Researcher: The target is the GntR-type helix-turn-helix domain of the gluconate operon transcriptional repressor from Bacillus licheniformis.

Its sequence is: ASTGVRVACELRMRIISGLIESGTILSENKLAAEFSVSRSPIREALKILASEKIIRLERMGAVVIGL

The starting binder is an antibody Fv: VH: QVQLVQSGAEVKKPGSSVKVSCKASGYTFTDYEMHWVRQAPGQGLEWMGEIDPEDGYTDYNQRFKGRVTITADESTSTAYMELSSLRSEDTAVYYCARALGDDTPIPGIWGQGTLVTVSS VL: DIVMTQTPLSLSVTPGQPASISCRSSQSLLSGYGENMLHWYLQKPGQSPQLLIYEASNRASGVPDRFSGSGSGTDFTLKISRVEAEDVGVYYCMQSRQTPRTFGQGTKLEIK

Predicted complex (target, then binder):
Amino acid sequence: ASTGVRVACELRMRIISGLIESGTILSENKLAAEFSVSRSPIREALKILASEKIIRLERMGAVVIGL
Amino acid sequence: QVQLVQSGAEVKKPGSSVKVSCKASGYTFTDYEMHWVRQAPGQGLEWMGEIDPEDGYTDYNQRFKGRVTITADESTSTAYMELSSLRSEDTAVYYCARALGDDTPIPGIWGQGTLVTVSS
Amino acid sequence: DIVMTQTPLSLSVTPGQPASISCRSSQSLLSGYGENMLHWYLQKPGQSPQLLIYEASNRASGVPDRFSGSGSGTDFTLKISRVEAEDVGVYYCMQSRQTPRTFGQGTKLEIK
């Protein structure tokens, strides 16, 4: 799987399990640092999660909606 | 083929600035981060910083904060590193290095290096 | 900053014999998705560094399979199963778990 898909899977699990709460602001730069990847796969991951309506995209990041 | 061609050697006086260029070819310039790494004579490698050429976002080694500026010019596919307030300990070979992949923020493909000598 | 410590700093190897280089980090190099952000570079005499191994164990394109990397967390090893004359140079480990990226001190490999 692409790096973006792998990141999306990890973030999805954190959101579903409650480790990341609804309303949390996700920063592209902080996520890139956390996962030790470029910003490109982070943007891919956030787009995947937004298409699943788990997050809402923002400039340079996202806000967690939850399930 | 991917190539990074750096500007030529420079001799500078303490207190001045140097701007090293790194011209990229053989790939889409904005798709990959560019790193700058230096190596003092007989010493190891020291990461200076990186730039995302897509939007100009930079991250610098705090050791150089305030003295290093990394920029990128998409129209010429050229990255630049400027180091100000030069000291004799800044004598080193300066390398640009393109990220390994478009998702991987590590030096992958390296330029030939630029010797900068700082002497009184 | 994450400190990277290599041992040994110098290594003299008979051609055809194995070589092993250790790299330790002051903090875990595991990323948020479980990859070890430890990389190995070789700088041959008079050349720019070249990437050998990324993410602890993956060989970069064109790197012979006699080079292998292993380890996890804070303790990593580069092995050369059969040293050849072209392997001479200085080997560096580097971490990308966080910025600033930091290198080990280098291990000089020589043929005796």

Where do they meet?

Modeller: At the target's loop from Ser36 to Ser38 and the surrounding helices. Every structure and binding effect here is computed rather than measured. Binder residues carry VH or VL, and numbering runs sequentially along each chain, not by an antibody scheme.

Researcher: What about tyrosine in place of VH Pro105, which rests against target Ser36 and Val37?

Modeller: Predicted binding is reduced, so the starting design remains the incumbent, our best so far. The mutant cannot be placed reliably on the target, so its contacts offer no explanation.

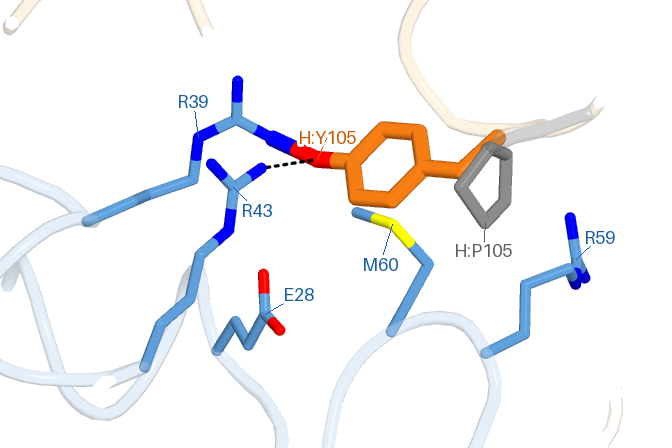
Tyrosine (orange) in place of VH Pro105 (gray, from the old binder overlaid on the new pose), with target residues including Arg39 and Arg43 in blue. Each close-up shows one of several predicted models, with close polar atoms joined by dashes; the text counts only contacts that most of the models share.

Researcher: Take serine in place of VH Thr104, with leucine in place of VL Tyr33. The threonine's backbone hydrogen-bonds to target Ser38, and the tyrosine touches target Thr3, Arg6, Val7, Phe35 and Val37.

Modeller: The modelled interface improves greatly, and both swaps carry forward. Leucine contacts target Arg6, Val7 and Phe35 and adds a backbone hydrogen bond to that arginine. Serine only grazes target Ser38, and VL Gly32 loses its bond to target Arg14. Leucine may fit this largely nonpolar patch better, but the paired swaps prevent assigning credit.

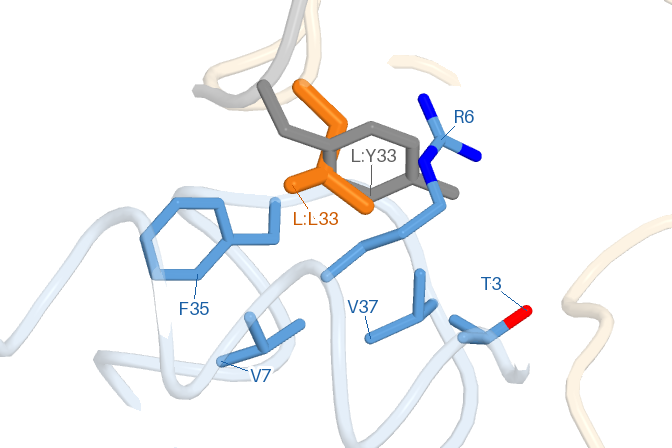
Leucine in place of VL Tyr33, with target Thr3, Arg6, Val7, Phe35 and Val37.

Researcher: And glutamate in place of VH Asp102, in CDR-H3, whose backbone bonds to target Ser38?

Modeller: That is predicted to weaken binding, so aspartate stays. The backbone bond survives, but the salt bridge to target Arg43 passes from VH Asp52 to VH Glu54, and contacts with target Val37 and Ser38 are lost. The longer side chain may shift the neighbouring loops.

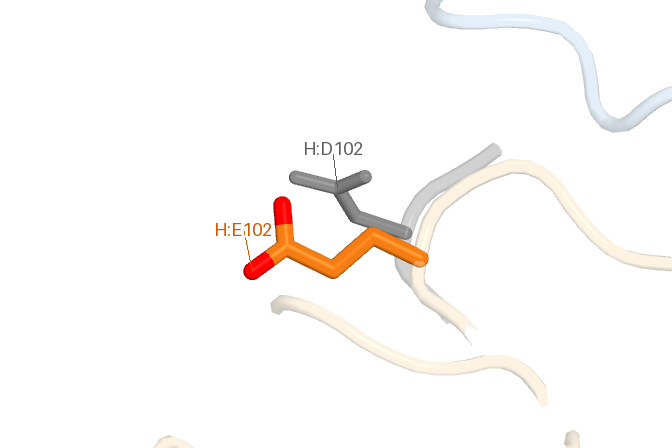
Glutamate in place of VH Asp102, with no target residue near enough to draw.

Researcher: VH Glu33, in CDR-H1, lies against target Ser38. What does aspartate do in its place?

Modeller: It gives a slightly better predicted binder, which becomes the incumbent. Aspartate keeps the charge but hardly reaches that serine. No new contact explains the small gain.

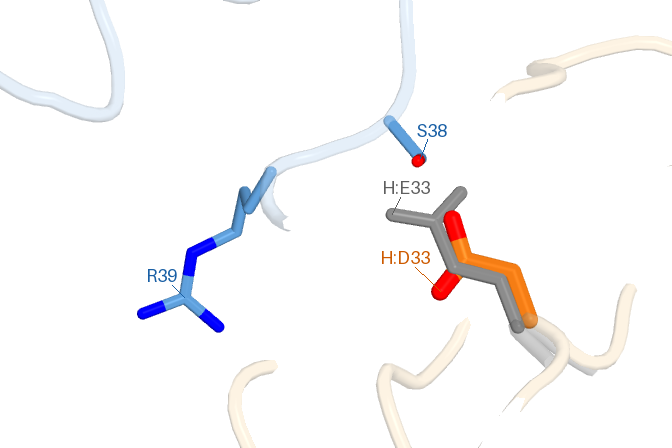
Aspartate in place of VH Glu33, with target Ser38 and Arg39.

Researcher: How about aspartate in place of VL Gly32, in CDR-L1, which bonds backbone to backbone with target Glu34?

Modeller: The swap is predicted to impair binding and is dropped. Aspartate keeps that bond, touches target Phe35 and forms a salt bridge with target Arg14, but also sits near the negative charge of target Glu34. Repulsion, or losing glycine's backbone freedom, may outweigh the bridge.

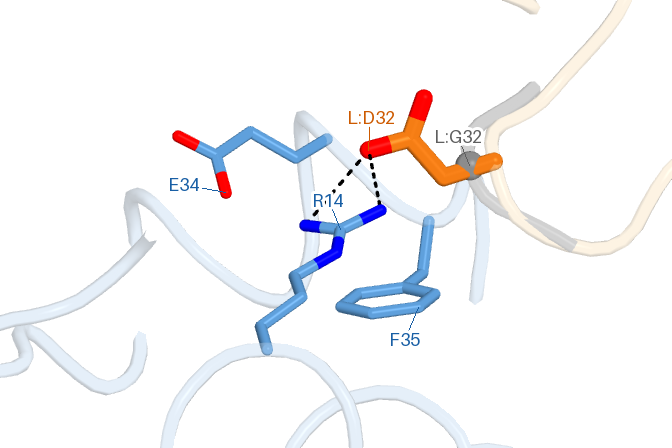
Aspartate in place of VL Gly32, with target Arg14, Glu34 and Phe35.

Researcher: Consider asparagine in place of VL Ser31, with tyrosine in place of VL Leu33. The serine skims target Glu34, Phe35 and Ser36, while the leucine contacts target Arg6, Val7 and Phe35.

Modeller: The modelled interface deteriorates sharply, and the incumbent stands. Asparagine hydrogen-bonds to target Ser36, but tyrosine lacks leucine's contact with target Val7 and backbone bond to target Arg6. CDR-H3 contacts also rearrange. Extra bulk may displace CDR-L1, though either swap could be responsible.

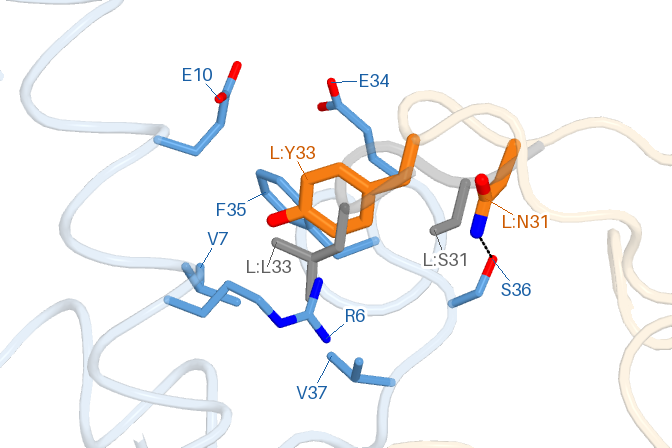
Asparagine in place of VL Ser31 and tyrosine in place of VL Leu33, with target residues including Arg6, Phe35 and Ser36.

Researcher: What of phenylalanine alone in place of VL Leu33, against that same target patch?

Modeller: This mutant is a poorer predicted binder, so leucine remains. The ring still meets target Arg6, Val7 and Phe35, but the backbone bond to the arginine disappears. Shape seems to matter as well as hydrophobicity, with a ring perhaps holding the backbone out of position.

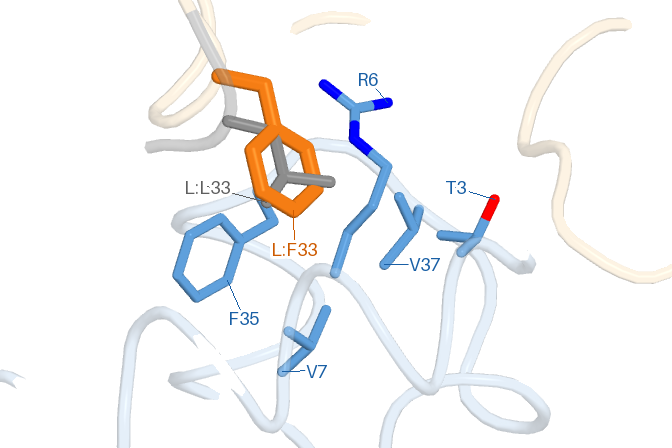
Phenylalanine in place of VL Leu33, with target residues including Arg6, Val7 and Phe35.

Researcher: In CDR-H2, VH Tyr57 hydrogen-bonds to target Asn29 and leans on both it and target Arg39. What happens with threonine in its place?

Modeller: Predicted binding is greatly reduced, and tyrosine is kept. Threonine loses target Asn29 and only brushes target Arg39. The VH Asp52 bridge to target Arg43 and the VH Asp103 bond to target Thr3 also go. Threonine has a hydroxyl too, but probably lacks the reach and broad surface to brace this side.

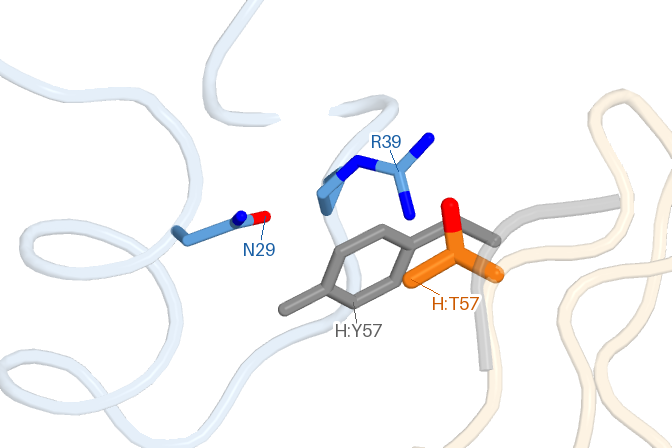
Threonine in place of VH Tyr57, with target Asn29 and Arg39.

Researcher: And valine in place of VH Pro105, the CDR-H3 residue beside target Ser36 and Val37?

Modeller: It is predicted to strengthen binding, making this mutant the incumbent. Valine contacts only target Val37, so added contacts are not the reason. Removing proline's ring may relax the loop while preserving a compact hydrophobic contact.

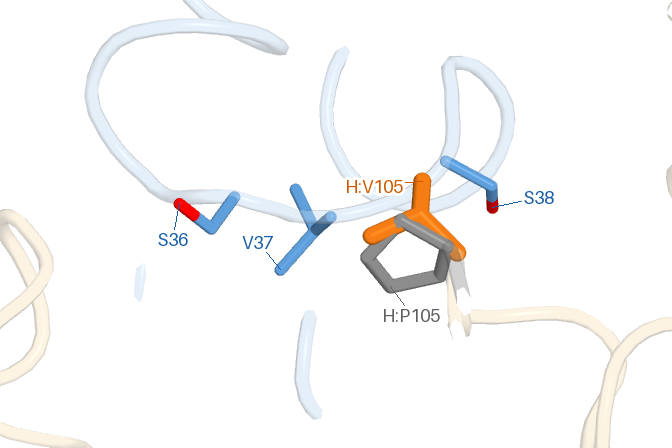
Valine in place of VH Pro105, with target Ser36, Val37 and Ser38.

Researcher: What about tyrosine in place of VL Ser31, which lightly touches target Glu34, Phe35 and Ser36?

Modeller: That makes a far poorer predicted binder, so serine stays. Tyrosine lies against target Glu34, but VL Gly32 loses its backbone bond there, and VL Arg97 loses hydrogen bonds to target Ala33 and Ser36. The large ring probably wedges the surfaces apart.

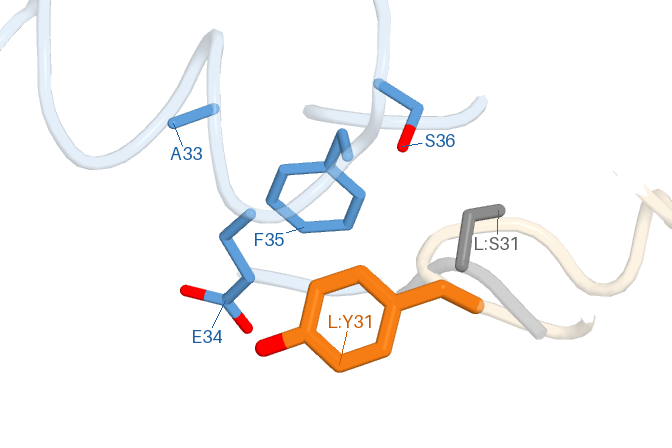
Tyrosine in place of VL Ser31, with target Ala33, Glu34, Phe35 and Ser36.

Researcher: Suppose asparagine goes in place of that same VL Ser31, and isoleucine in place of VL Glu35, which forms a salt bridge with target Arg6.

Modeller: Together they are predicted to weaken binding, and neither is kept. Asparagine touches target Phe35 and bonds to its backbone, but isoleucine finds no lasting contact. Target Arg6 loses both the bridge and its bond to VL Leu33. Losing that arginine's partners is a plausible cause, although neither swap is isolated.

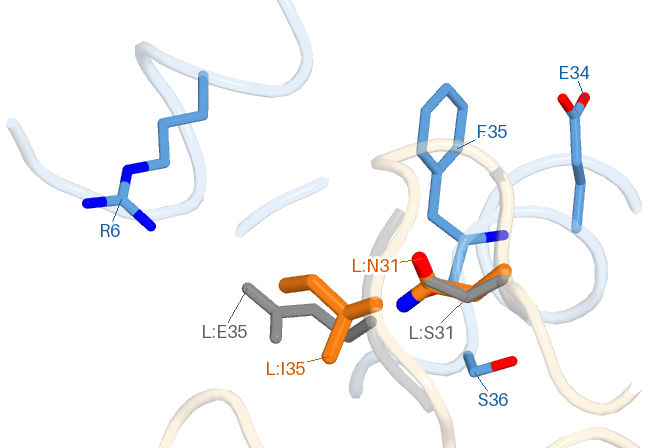
Asparagine in place of VL Ser31 and isoleucine in place of VL Glu35, with target Arg6, Glu34, Phe35 and Ser36.

Researcher: With VH Val105 now present, how does phenylalanine fare in place of VL Leu33, which still contacts target Arg6, Val7 and Phe35?

Modeller: Predicted binding is slightly reduced, and the incumbent holds. The ring again keeps those neighbours but forfeits the backbone bond to target Arg6, suggesting that bond matters. VH Asp55 also comes near the like-charged target Glu28.

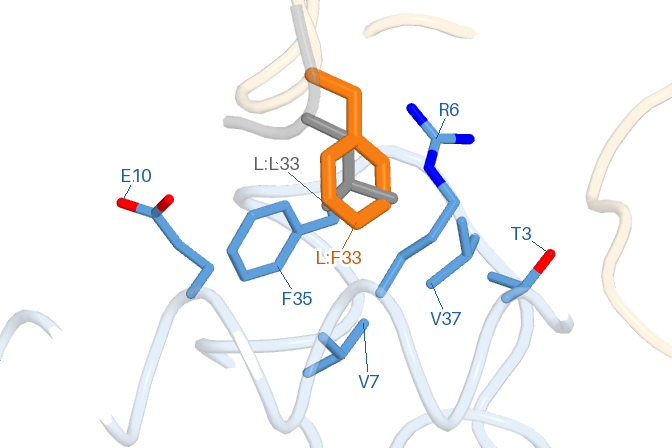
Phenylalanine in place of VL Leu33, with target residues including Arg6, Val7, Glu10 and Phe35.

Researcher: Take glutamine in place of VH Ser104, which grazes target Ser38, and threonine in place of VH Val105, which meets target Val37.

Modeller: The pair is predicted to impair binding severely and is set aside. Glutamine rests against target Ser38, and threonine retains target Val37. However, VH Asp102 trades its bond to target Ser38 for bonds to target Thr3, VH Asp52 loses its bridge to target Arg39, and VH Tyr57 loses packing against target Asn29. Either added length or added polarity could be shifting VH.

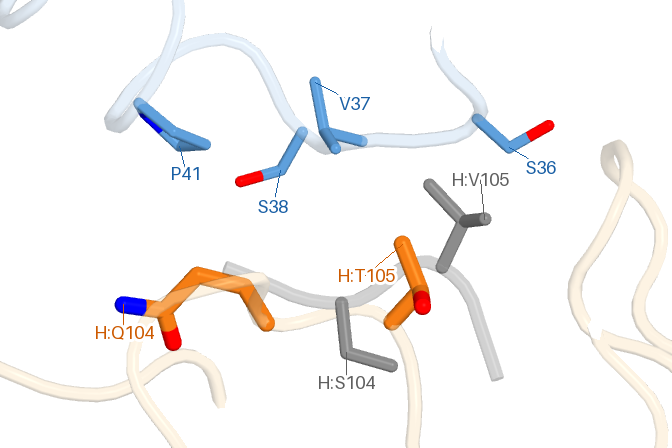
Glutamine in place of VH Ser104 and threonine in place of VH Val105, with target Ser36, Val37, Ser38 and Pro41.

Researcher: What about proline in place of VH Val105, beside target Val37, with tyrosine in place of VL Leu33, beside target Arg6, Val7 and Phe35?

Modeller: Restoring those starting residues makes the modelled interface deteriorate greatly, so valine and leucine remain. Proline regains target Ser36 and tyrosine reaches target Thr3 and Val37, but CDR-L1 loses its backbone bonds to target Arg6 and Glu34. The drop exceeds the earlier difference between proline and valine alone, suggesting tyrosine contributes.

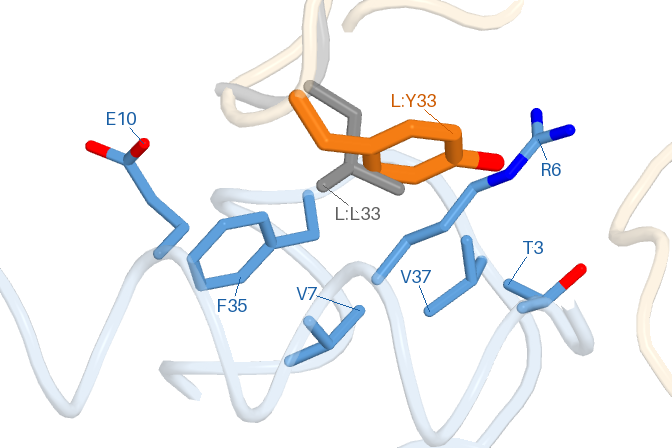
Tyrosine in place of VL Leu33, with target residues including Thr3, Arg6, Phe35 and Val37.

Researcher: And serine in place of VL Gly32, whose backbone pairs with that of target Glu34?

Modeller: The mutant is a poorer predicted binder, and glycine stays. Serine touches target Phe35 and hydrogen-bonds to target Glu34, but the backbone pairing goes, as does the VL Arg97 bond to target Ala33. Since neutral serine and charged aspartate both fall short, glycine's size or flexibility probably matters.

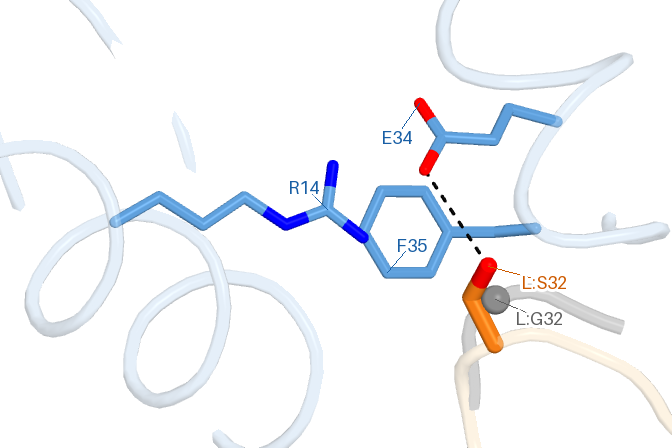
Serine in place of VL Gly32, with target Arg14, Glu34 and Phe35.

Researcher: VH Glu54, in CDR-H2, has no consistent target contact. What does tyrosine do in its place?

Modeller: Predicted binding is essentially unchanged, so the incumbent stays. Tyrosine settles against target Arg43, while VH Asp55 approaches target Glu28. The added contact and the repulsion may cancel.

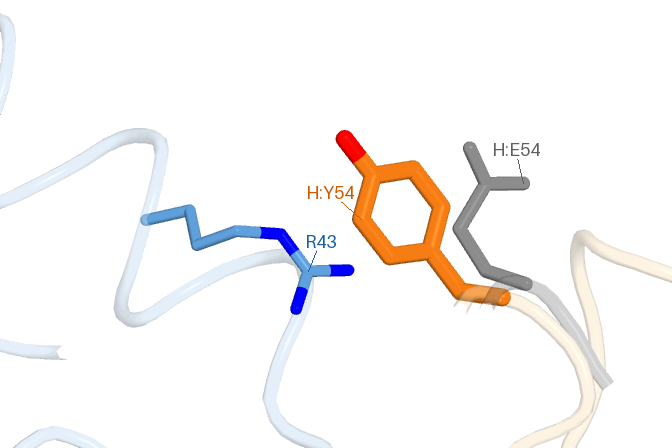
Tyrosine in place of VH Glu54, with target Arg43.

Researcher: Which design comes out best overall?

Modeller: It has aspartate in place of VH Glu33, serine in place of VH Thr104, valine in place of VH Pro105 and leucine in place of VL Tyr33. It is a far better predicted binder than the start, with a confidently modelled interface.

Its sequence is: VH: QVQLVQSGAEVKKPGSSVKVSCKASGYTFTDYDMHWVRQAPGQGLEWMGEIDPEDGYTDYNQRFKGRVTITADESTSTAYMELSSLRSEDTAVYYCARALGDDSVIPGIWGQGTLVTVSS VL: DIVMTQTPLSLSVTPGQPASISCRSSQSLLSGLGENMLHWYLQKPGQSPQLLIYEASNRASGVPDRFSGSGSGTDFTLKISRVEAEDVGVYYCMQSRQTPRTFGQGTKLEIK

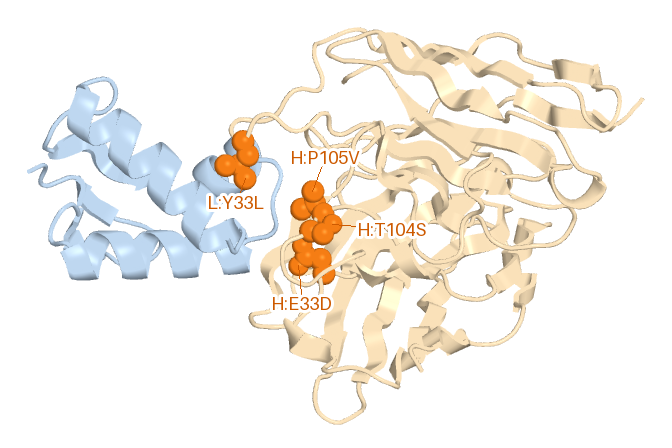
The final complex, with the target pale blue, the binder pale orange and side chains that differ from the start as orange spheres.

Researcher: So what does this target want from a binder?

Modeller: The predictions favor acids facing its arginines: VH Asp52 at target Arg39 and Arg43, VH Asp55 at target Arg39, and VL Glu35 at target Arg6. The target's loop is held by hydrogen bonds from VH Asp102, VH Asp103 and VL Arg97.

For packing, they favor branched aliphatic side chains, with VL Leu33 against target Arg6, Val7 and Phe35, and VH Val105 against target Val37. VH Tyr57 supplies aromatic reach to target Asn29 and Arg39, while VL Ser31 and VL Gly32 are best left small.

They disfavor aromatic rings in place of VL Ser31, VL Leu33 or VH Val105, and a longer acid in place of VH Asp102. Across these models, a new side-chain contact seldom makes up for disturbing the backbone hydrogen bonds around it.